# Reading the surface of a DUF6841 protein with a small binder

An arginine stands at the end of a short strand, offering a positive charge at a site otherwise rich in glycine, serine and threonine. It belongs to our target, a DUF6841 domain-containing protein from an unclassified Pseudonocardia.

The target's sequence: MGSSTASTPVGEIERSVLATYATYLADFQRFDPDATAGHFVAPLCRVSKGDPGTFATDTEIRAWLAATWEGMAARRYGGASTTSRTVTVLDPRTVLLRARGTRHDLSGAPLEDFDVLYLLVRTDDRDPWRIAVVTSVDPAGVT

The starting design, an 80-residue minibinder: MKGKIKAEKRPNGKGIKLILILDGEEEVVSFINWPKPPKDKKDKKEHKKRVKKVEKFLKKHYKKKGIDVTFEDVDKEIDK

A model of the two together, with the target as the first chain:
């Protein structure tokens, strides 16, 4: 019980984060509110174009997800290509993930590019990763 | 460098995912939704057109990364 590993290999942490992200994407893309909400920590911090907001409870997170999906439907969202995933391991329980790609409409045509930074945390090395901060960014605004 | 992209039907029957196979590893790179599961050949043709637009995007993107991707039996997966 008291056996300790002084460190966890960075590659193992990176693989576990990428596996969690793949599950999160699949849950989000099938619009499953229970499965998707489980990927977040309450309170959740969401930043959009420098405007921070918080969702203090699971109920608030679920309401935010529902509003997000409603907005996507209104734009005739047809899917997304996630073509870049960059993992920065800060410690065994704290990771930054930057995901980039393009959202497509129902015809397959591009709607918009996305660039999102996630802060993922876990309380124990065996616990699932959860998102504590999500930030959309706009790299096109920097020359 | 060469990669292959295959398609798999999603469990809900309302789309496909595109999976990059590179150096023996697999990664889902796209989710493509359709409003209804395809009912007939006309629907399947329409879905193939939608997927082709995403394929062109992916091919261009990976070419910029030095990866030549080919698409493996995507039309056959849509036809299933």
């Amino acid at each position: 019980m008291g056996s300790s590993t002084a460190s966890t290999p960075v590659g193992e942490i990176e693989r576990s984060v990428l596996a969690t992200y793949a599950t999160y994407l699949a849950d989000f893309q099938r619009f499953d509110p229970d499965a998707t909400a489980g990927h977040f920590v309450a309170p959740l911090c969401r930043v959009s174009k420098g405007d921070p907001g918080t969702f203090a409870t699971d109920t608030e997170i679920r309401a935010w997800l529902a509003a997000t999906w409603e907005g996507m439907a209104a734009r005739r969202y047809g899917g997304a290509s996630t073509t870049s995933r960059t993992v920065t391991v800060l410690d065994p329980r704290t990771v930054l993930l930057r995901a980039r790609g393009t959202r497509h409409d129902l015809s397959g045509a591009p709607l918009e590019d996305f660039d999102v930074l996630y802060l993922l945390v876990r309380t124990d090395d065996r616990d699932p990763w959860r998102i504590a901060v999500v930030t959309s960014v706009d790299p096109a605004g920097v020359t | 460098m060469k990669g292959k992209i295959k398609a798999e039907k999603r469990p809900n029957g309302k789309g496909i995912k595109l999976i990059l196979i590179l150096d023996g590893e697999e990664e889902v790179v796209s989710f493509i939704n359709w409003p209804k599961p395809p009912k007939d050949k006309k629907d399947k043709k329409e879905h193939k057109k939608r997927v082709k637009k995403v394929e062109k995007f992916l091919k261009k993107h990976y070419k910029k990364k030095g990866i030549d991707v080919t698409f493996e039996d995507v039309d056959k997966e849509i036809d299933k």

That arginine is the target's Arg85. The binder's third strand pairs with the target's strand from Gly78 to Arg85, while its first helix lies over the target's Thr102, His104 and the loop beyond. All structures and binding effects here are computed, and none is measured. Each variant is built on the working design, the best so far, and every substitution is in the binder.

## 1. F57H

With F57H, would the binder hold the target more firmly? No, the predicted grip is about as firm as before. Phe57, on the binder's helix, rests against the target's Ser81, Thr102 and His104. Histidine keeps only Thr102 but hydrogen-bonds to it, perhaps making up for the lost packing. Phenylalanine stays.

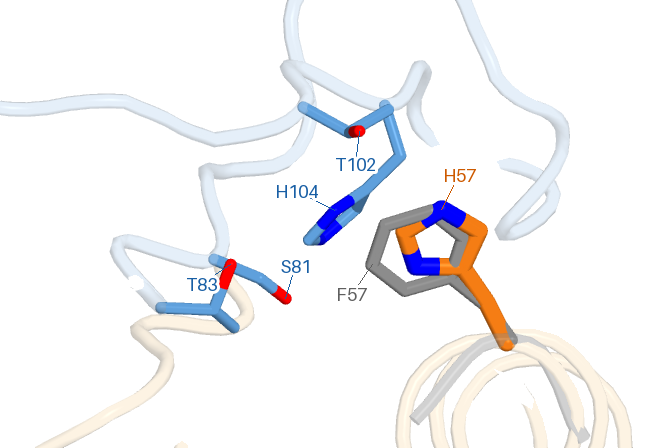
F57H beside the target's Ser81, Thr102 and His104, with the old side chain gray, the new one orange and target residues blue. Dashes in these pictures mark polar contacts in a single prediction; only those that persist from model to model count as bonds in the text.

## 2. L58S

Tighter or looser binding after L58S? Much looser, by prediction, and the variant cannot be placed confidently on the target. Leu58 of the binder's helix only grazes the target's Ser81 and Thr83, so its contacts explain little. It may instead support the binder's own fold, which a small polar serine would do poorly.

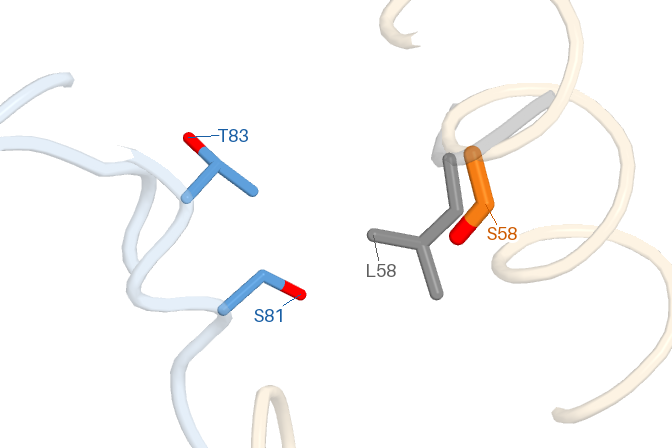
L58S, laid onto the earlier design's pose, near the target's Ser81 and Thr83.

## 3. F31I

What happens to predicted binding in the F31I variant? It goes down. From the binder's pairing strand, Phe31 reaches Leu25, Ala26 and Gln29 on a target helix. Isoleucine preserves the backbone hydrogen bond to the target's Ala80 but loses Ala26, suggesting that a ring covers this patch better than a shorter, branched chain.

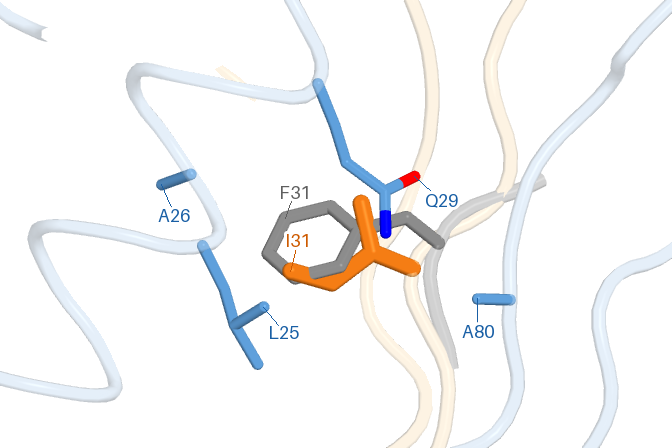
F31I with the target's Leu25, Ala26, Gln29 and Ala80.

## 4. N33S

Is the N33S variant a poorer binder than the working design? Yes, it is predicted to be poorer. Asn33, on the binder's pairing strand, both lies against the target's Gly78 and bonds to it backbone to backbone. Serine keeps only the bond, and may be too short to do more.

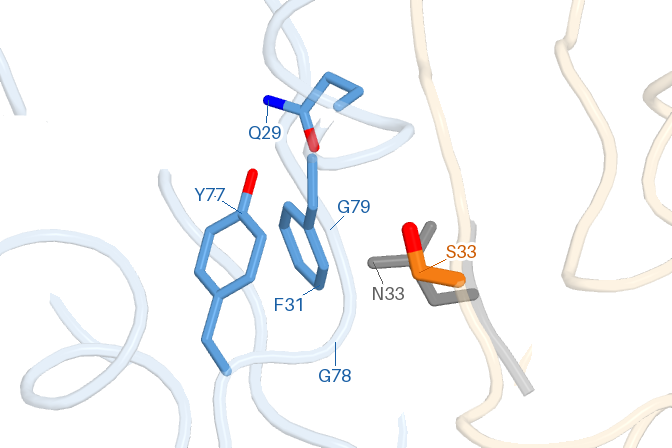
N33S near the target's Gln29, Tyr77 and Gly78.

## 5. N12E+N33Q

Does N12E+N33Q favour binding or disfavour it? The prediction disfavours it. The binder's loop residue Asn12 brushes the target's Arg30, yet glutamate forms no lasting contact despite its opposite charge. Gln33 retains the contacts with the target's Gly78 and adds Tyr77. These changes do not explain the decline, and we cannot assign it to either substitution.

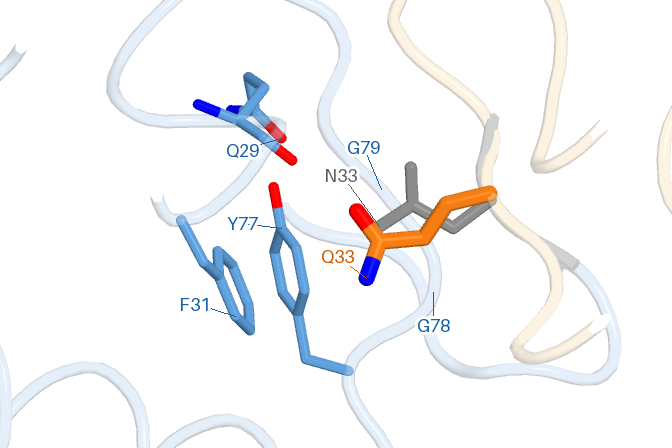
N33Q near the target's Gln29, Tyr77 and Gly78.

## 6. V54R

Would V54R give the binder a firmer hold? No, the predicted hold is far weaker, with no reliable bound arrangement. Val54, on the binder's helix, sits against the target's His104. A long, charged arginine is probably hard to accommodate where a compact, nonpolar side chain fits.

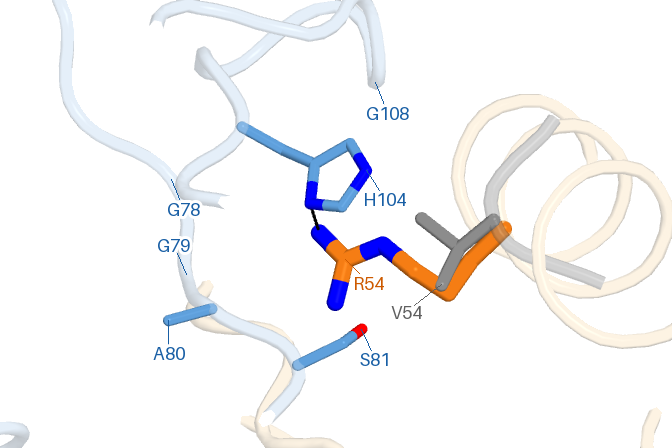
V54R among the target's Gly79, Ala80, His104 and Gly108.

## 7. F31Y+H61Q

Is binding tighter or looser after F31Y+H61Q? Tighter, the model says. Tyr31 keeps an aromatic ring against the target's Ala26 and Gln29, while Gln61 on the binder's helix largely gives up histidine's contact with the target's Thr83. The binder's Tyr62 now leans on that threonine, and its Ser30 gains a hydrogen bond to the backbone of the target's Ala80. Neither substitution can take sole credit, and both enter the working design.

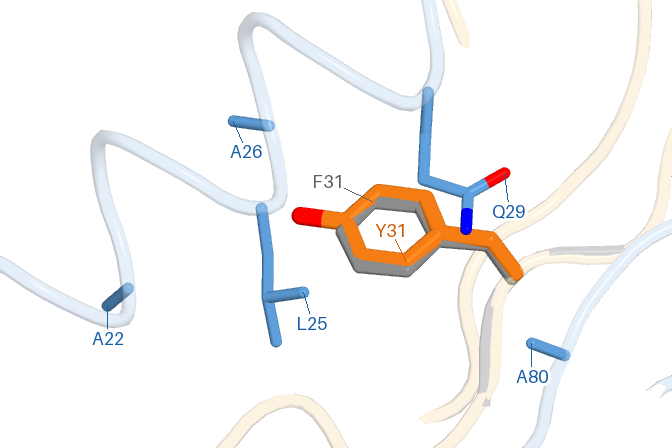
F31Y with the target's Leu25, Ala26, Gln29 and Ala80.

## 8. V29T+V54A

Where does binding go in the V29T+V54A variant? It likely falls sharply, and no trustworthy complex emerges. The binder's Val29 pairs through its backbone with the target's Thr82, and threonine makes that strand position more polar. Alanine offers less than Val54 to set against the target's His104. Either loss of nonpolar surface could be responsible.

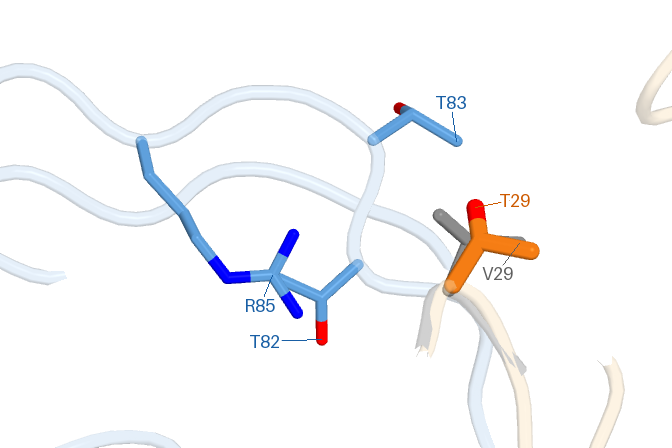
V29T, laid onto the earlier design's pose, near the target's Thr82, Thr83 and Arg85.

## 9. F57K+Y62I

Does F57K+Y62I make a poorer binder than the working design? Yes, a poorer one in the prediction. On the binder's helix, Lys57 keeps the target's Thr102 and reaches Pro110 but leaves Ser81 and His104. Ile62 scarcely meets the target's Thr83, where tyrosine rested. Losing the broad aromatic faces may be the cost, though their effects cannot be separated.

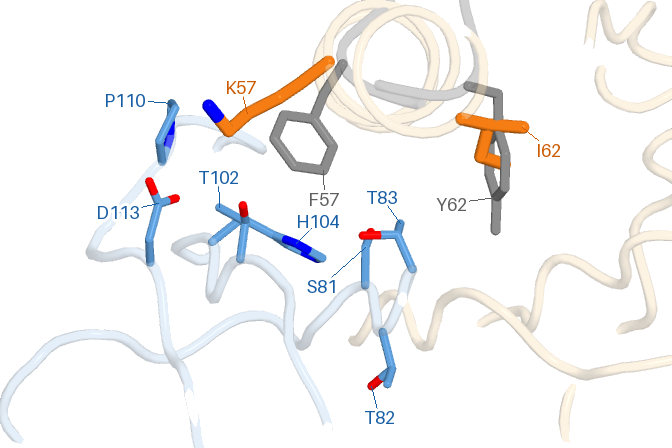
F57K+Y62I near the target's Ser81, Thr83, Thr102, His104 and Pro110.

## 10. Y31Q+F57N

Does Y31Q+F57N help predicted binding or hinder it? It hinders it greatly. The binder's Gln31 keeps the target's Gln29 and Ala80 but loses Ala26, while its Asn57 leaves the target's Ser81 and His104 and only skims Thr102. Amides seem poor replacements for rings, at least when both are exchanged together.

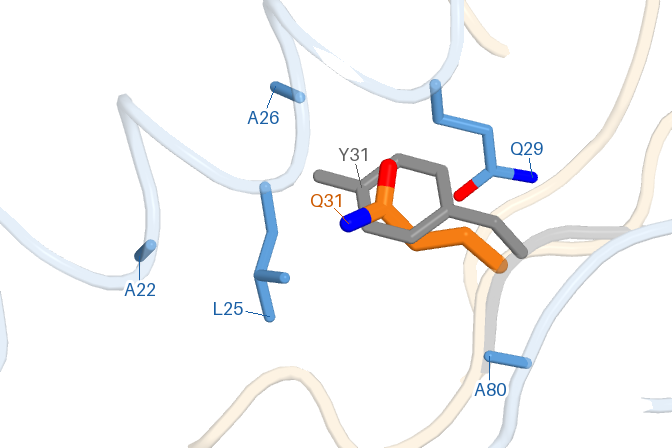
Y31Q with the target's Leu25, Ala26, Gln29 and Ala80.

## 11. I32Y+R50W

Given I32Y+R50W, would the binder hold on more firmly? No, much less firmly, as modelled. On the binder's strand, Ile32 hardly reaches the target's Gly78, whereas tyrosine covers Gly78 and Gly108 and hydrogen-bonds to the backbone of Leu106. On its helix, Trp50 lies against the target's Leu106 and Ser107 but loses arginine's bond to that same backbone. The added bulk may crowd the loop, so more contact need not mean a better fit.

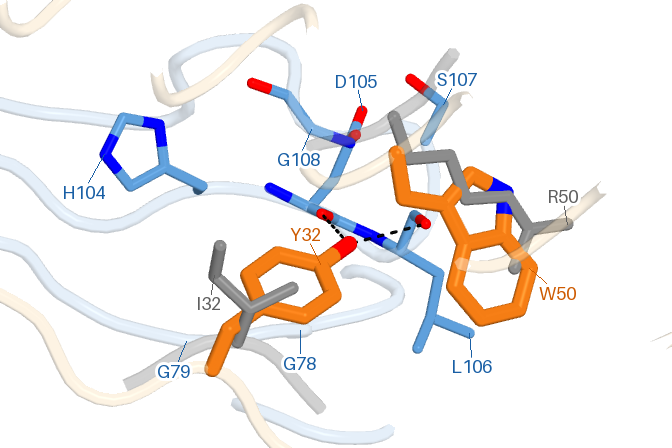
I32Y+R50W beside the target's Gly78, Leu106, Ser107 and Gly108.

## 12. R10L

Tighter or looser after R10L? Predicted binding is tighter. Arg10, in a binder loop, hydrogen-bonds to the backbone of the target's Gln29, which leucine only grazes. Meanwhile the binder's Asn33 gains a hydrogen bond to Gln29. The benefit may therefore be indirect, with arginine's departure letting the asparagine engage. Leu10 joins the working design.

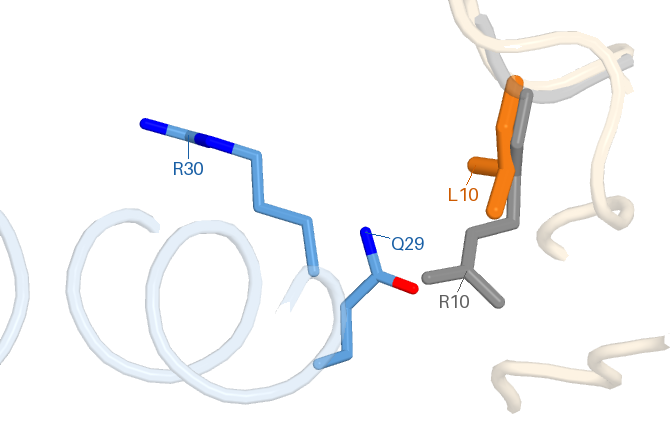
R10L near the target's Gln29 and Arg30.

## 13. L58R

What becomes of binding in the L58R variant? It is expected to drop steeply. Arginine touches more of the target than leucine does, meeting Ser81 and bonding to the backbone of Thr82. But the binder's Val28, Ser30 and Asn33 lose hydrogen bonds to the target's Arg85, Ala80 and Gln29, respectively. Taken with L58S, this suggests that leucine helps hold the pairing strand in place.

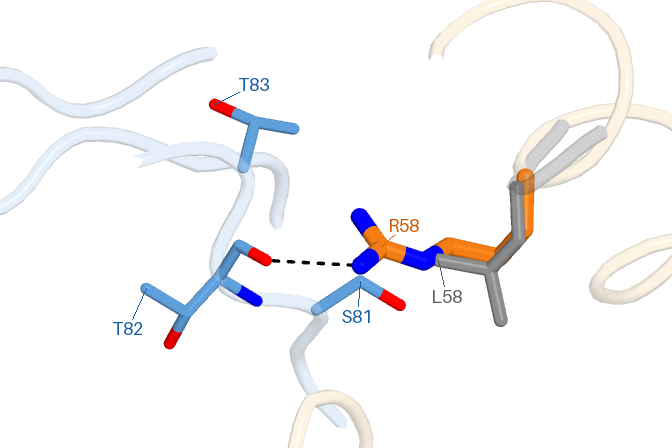
L58R with the target's Ser81, Thr82 and Thr83.

## 14. N33R+V54W

Is N33R+V54W a poorer binder than the working design? Yes, the computed binding is weaker. The binder's Arg33 bonds to the backbone of the target's Gln29 and spreads over the target's Phe31, Tyr77 and Gly78. Trp54 extends from the target's His104 to Gly79, Ala80 and Gly108. Yet the binder's Ser30 loses its bond to Ala80 and its Phe57 leaves Ser81, so the larger side chains may be displacing their neighbours.

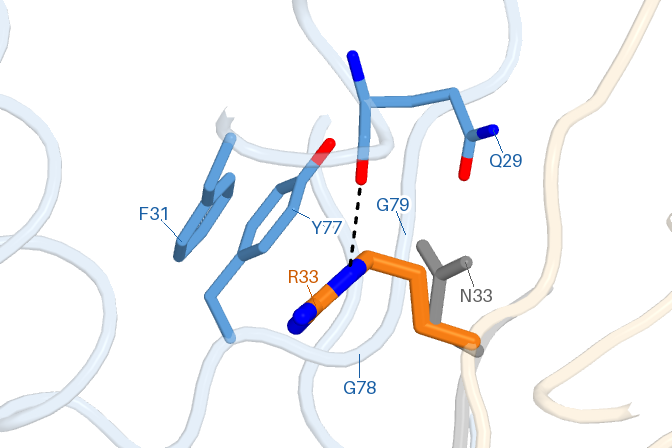
N33R among the target's Gln29, Phe31, Tyr77 and Gly78.

## 15. K53R

Does K53R favour binding or disfavour it? Neither, the prediction suggests. Lys53, on the binder's helix, touches the target's Gly108. Arginine adds Ala109 and hydrogen-bonds to the side chain and backbone of the target's Ser107. Such bonds may gain little if water can satisfy the loop equally well. Lysine remains.

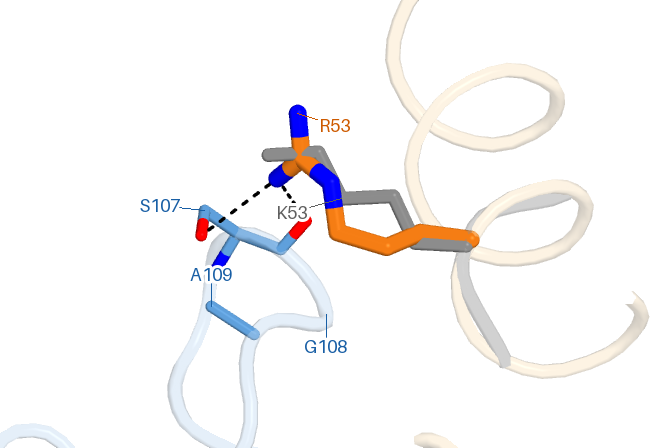
K53R beside the target's Ser107, Gly108 and Ala109.

## 16. E27Q+Y31Q

Would the binder grip more firmly with E27Q+Y31Q? No, less firmly in the model. Glu27, on the binder's pairing strand, forms a salt bridge with the target's Arg85, which neutral glutamine reduces to a hydrogen bond. Gln31 lacks tyrosine's contacts with the target's Leu25 and Ala26. Both losses could plausibly contribute.

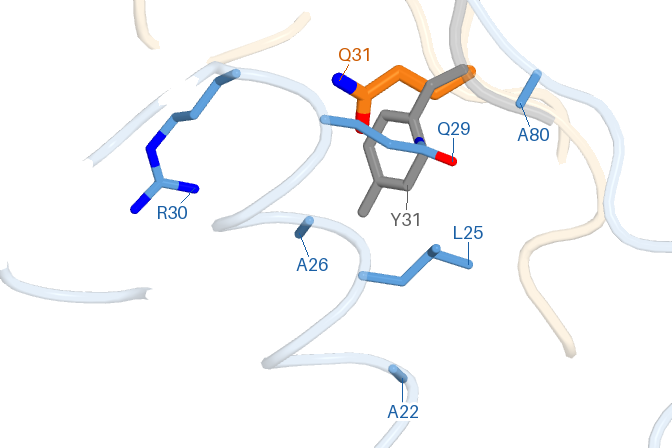
Y31Q with the target's Leu25, Ala26, Gln29 and Ala80.

## 17. S30N

Does S30N leave binding tighter or looser? Far looser, by prediction, and the binder's placement becomes uncertain. Ser30 sits midway along the binder's pairing strand, hydrogen-bonding to the target's Ser81 and the backbone of Ala80. Asparagine is also polar, so its greater size or different bonding geometry is the likely difficulty.

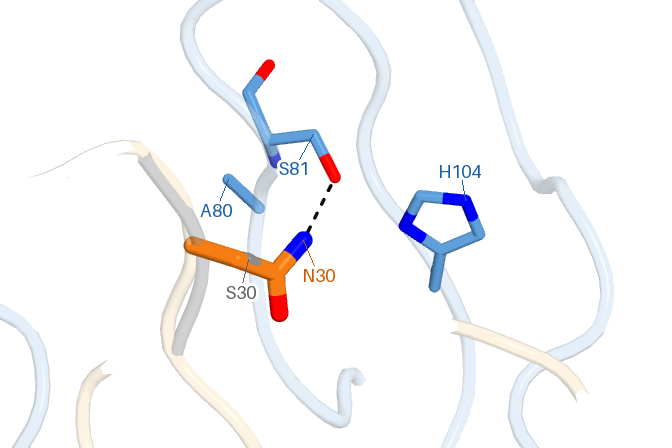
S30N near the target's Ala80, Ser81 and His104.

## 18. E27W

What happens to binding with E27W? It likely goes down. Tryptophan still lies against the target's Arg85 but cannot form glutamate's salt bridge, and the binder's neighbouring Val28 loses its backbone hydrogen bond to that arginine. Negative charge appears to secure this end of the strand better than a large ring.

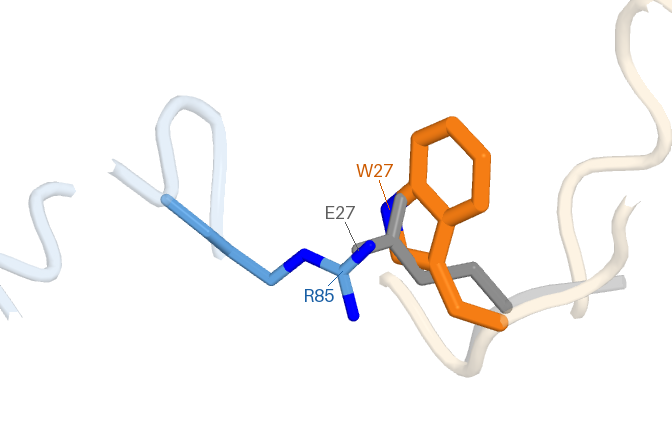
E27W beside the target's Arg85.

## 19. R50Q

Is the R50Q variant a poorer binder than the working design? No, it is predicted to be a better one. Like arginine, Gln50 on the binder's helix rests on the target's Leu106 and Ser107, but its hydrogen bond goes to the backbone of Gly78 instead of Leu106. The shorter, neutral chain may bridge the target's strand and loop more comfortably, even though the binder's Ser30 loses its bond to Ala80. Gln50 is kept.

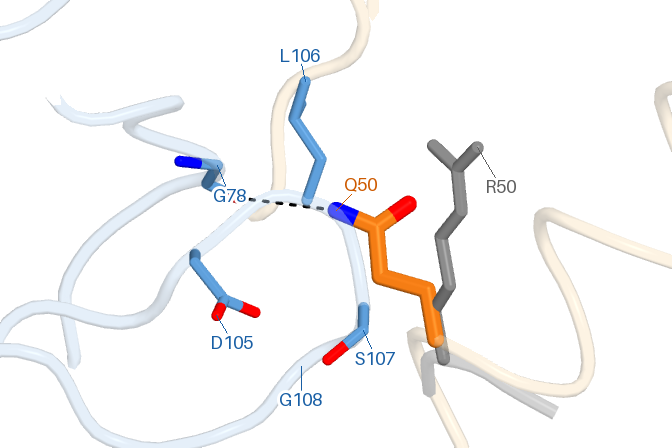
R50Q with the target's Gly78, Leu106 and Ser107.

## What this target wants from a binder

The best design overall carries R10L+F31Y+R50Q+H61Q. Its interface is modelled confidently, and its predicted binding is far better than the starting design's.

Its sequence: MKGKIKAEKLPNGKGIKLILILDGEEEVVSYINWPKPPKDKKDKKEHKKQVKKVEKFLKKQYKKKGIDVTFEDVDKEIDK

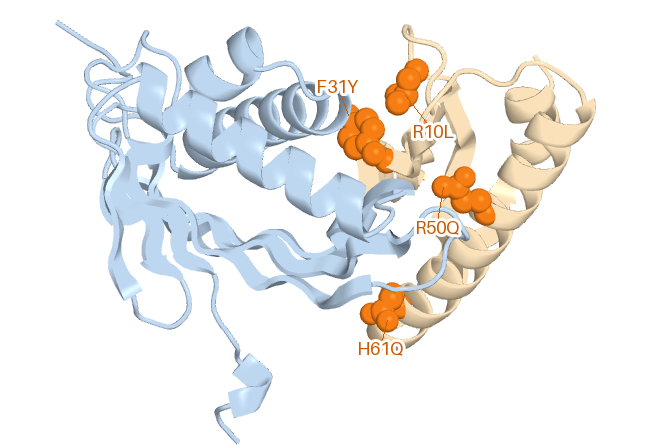
The whole final complex, with the target pale blue, the binder pale orange and side chains that differ from the start as orange spheres.

The predictions favour a binder strand whose backbone pairs with the target's Gly78, Ala80, Thr82 and Arg85. Along it, they prefer a negative charge at binder position 27 for Arg85, a small serine at 30 for Ser81, an aromatic ring at 31 for Leu25, Ala26 and Gln29, and asparagine at 33 for Gly78 and Gln29. In the binder's nearby loop, leucine at 10 does better than arginine.

On the binder's helix, they favour glutamine at 50 between the target's Gly78 and Leu106, compact valine at 54 against His104, and a ring at 57, phenylalanine or histidine, over Thr102. The binder's Tyr62 and Lys65 meet the target's Thr83, though neither is tested alone. Leucine at 58 is worth keeping despite its faint contact.

What the predictions discourage is stripping away the rings, neutralising Glu27, enlarging Ser30, placing arginine at 54 or 58, or adding bulk merely to touch more of the target.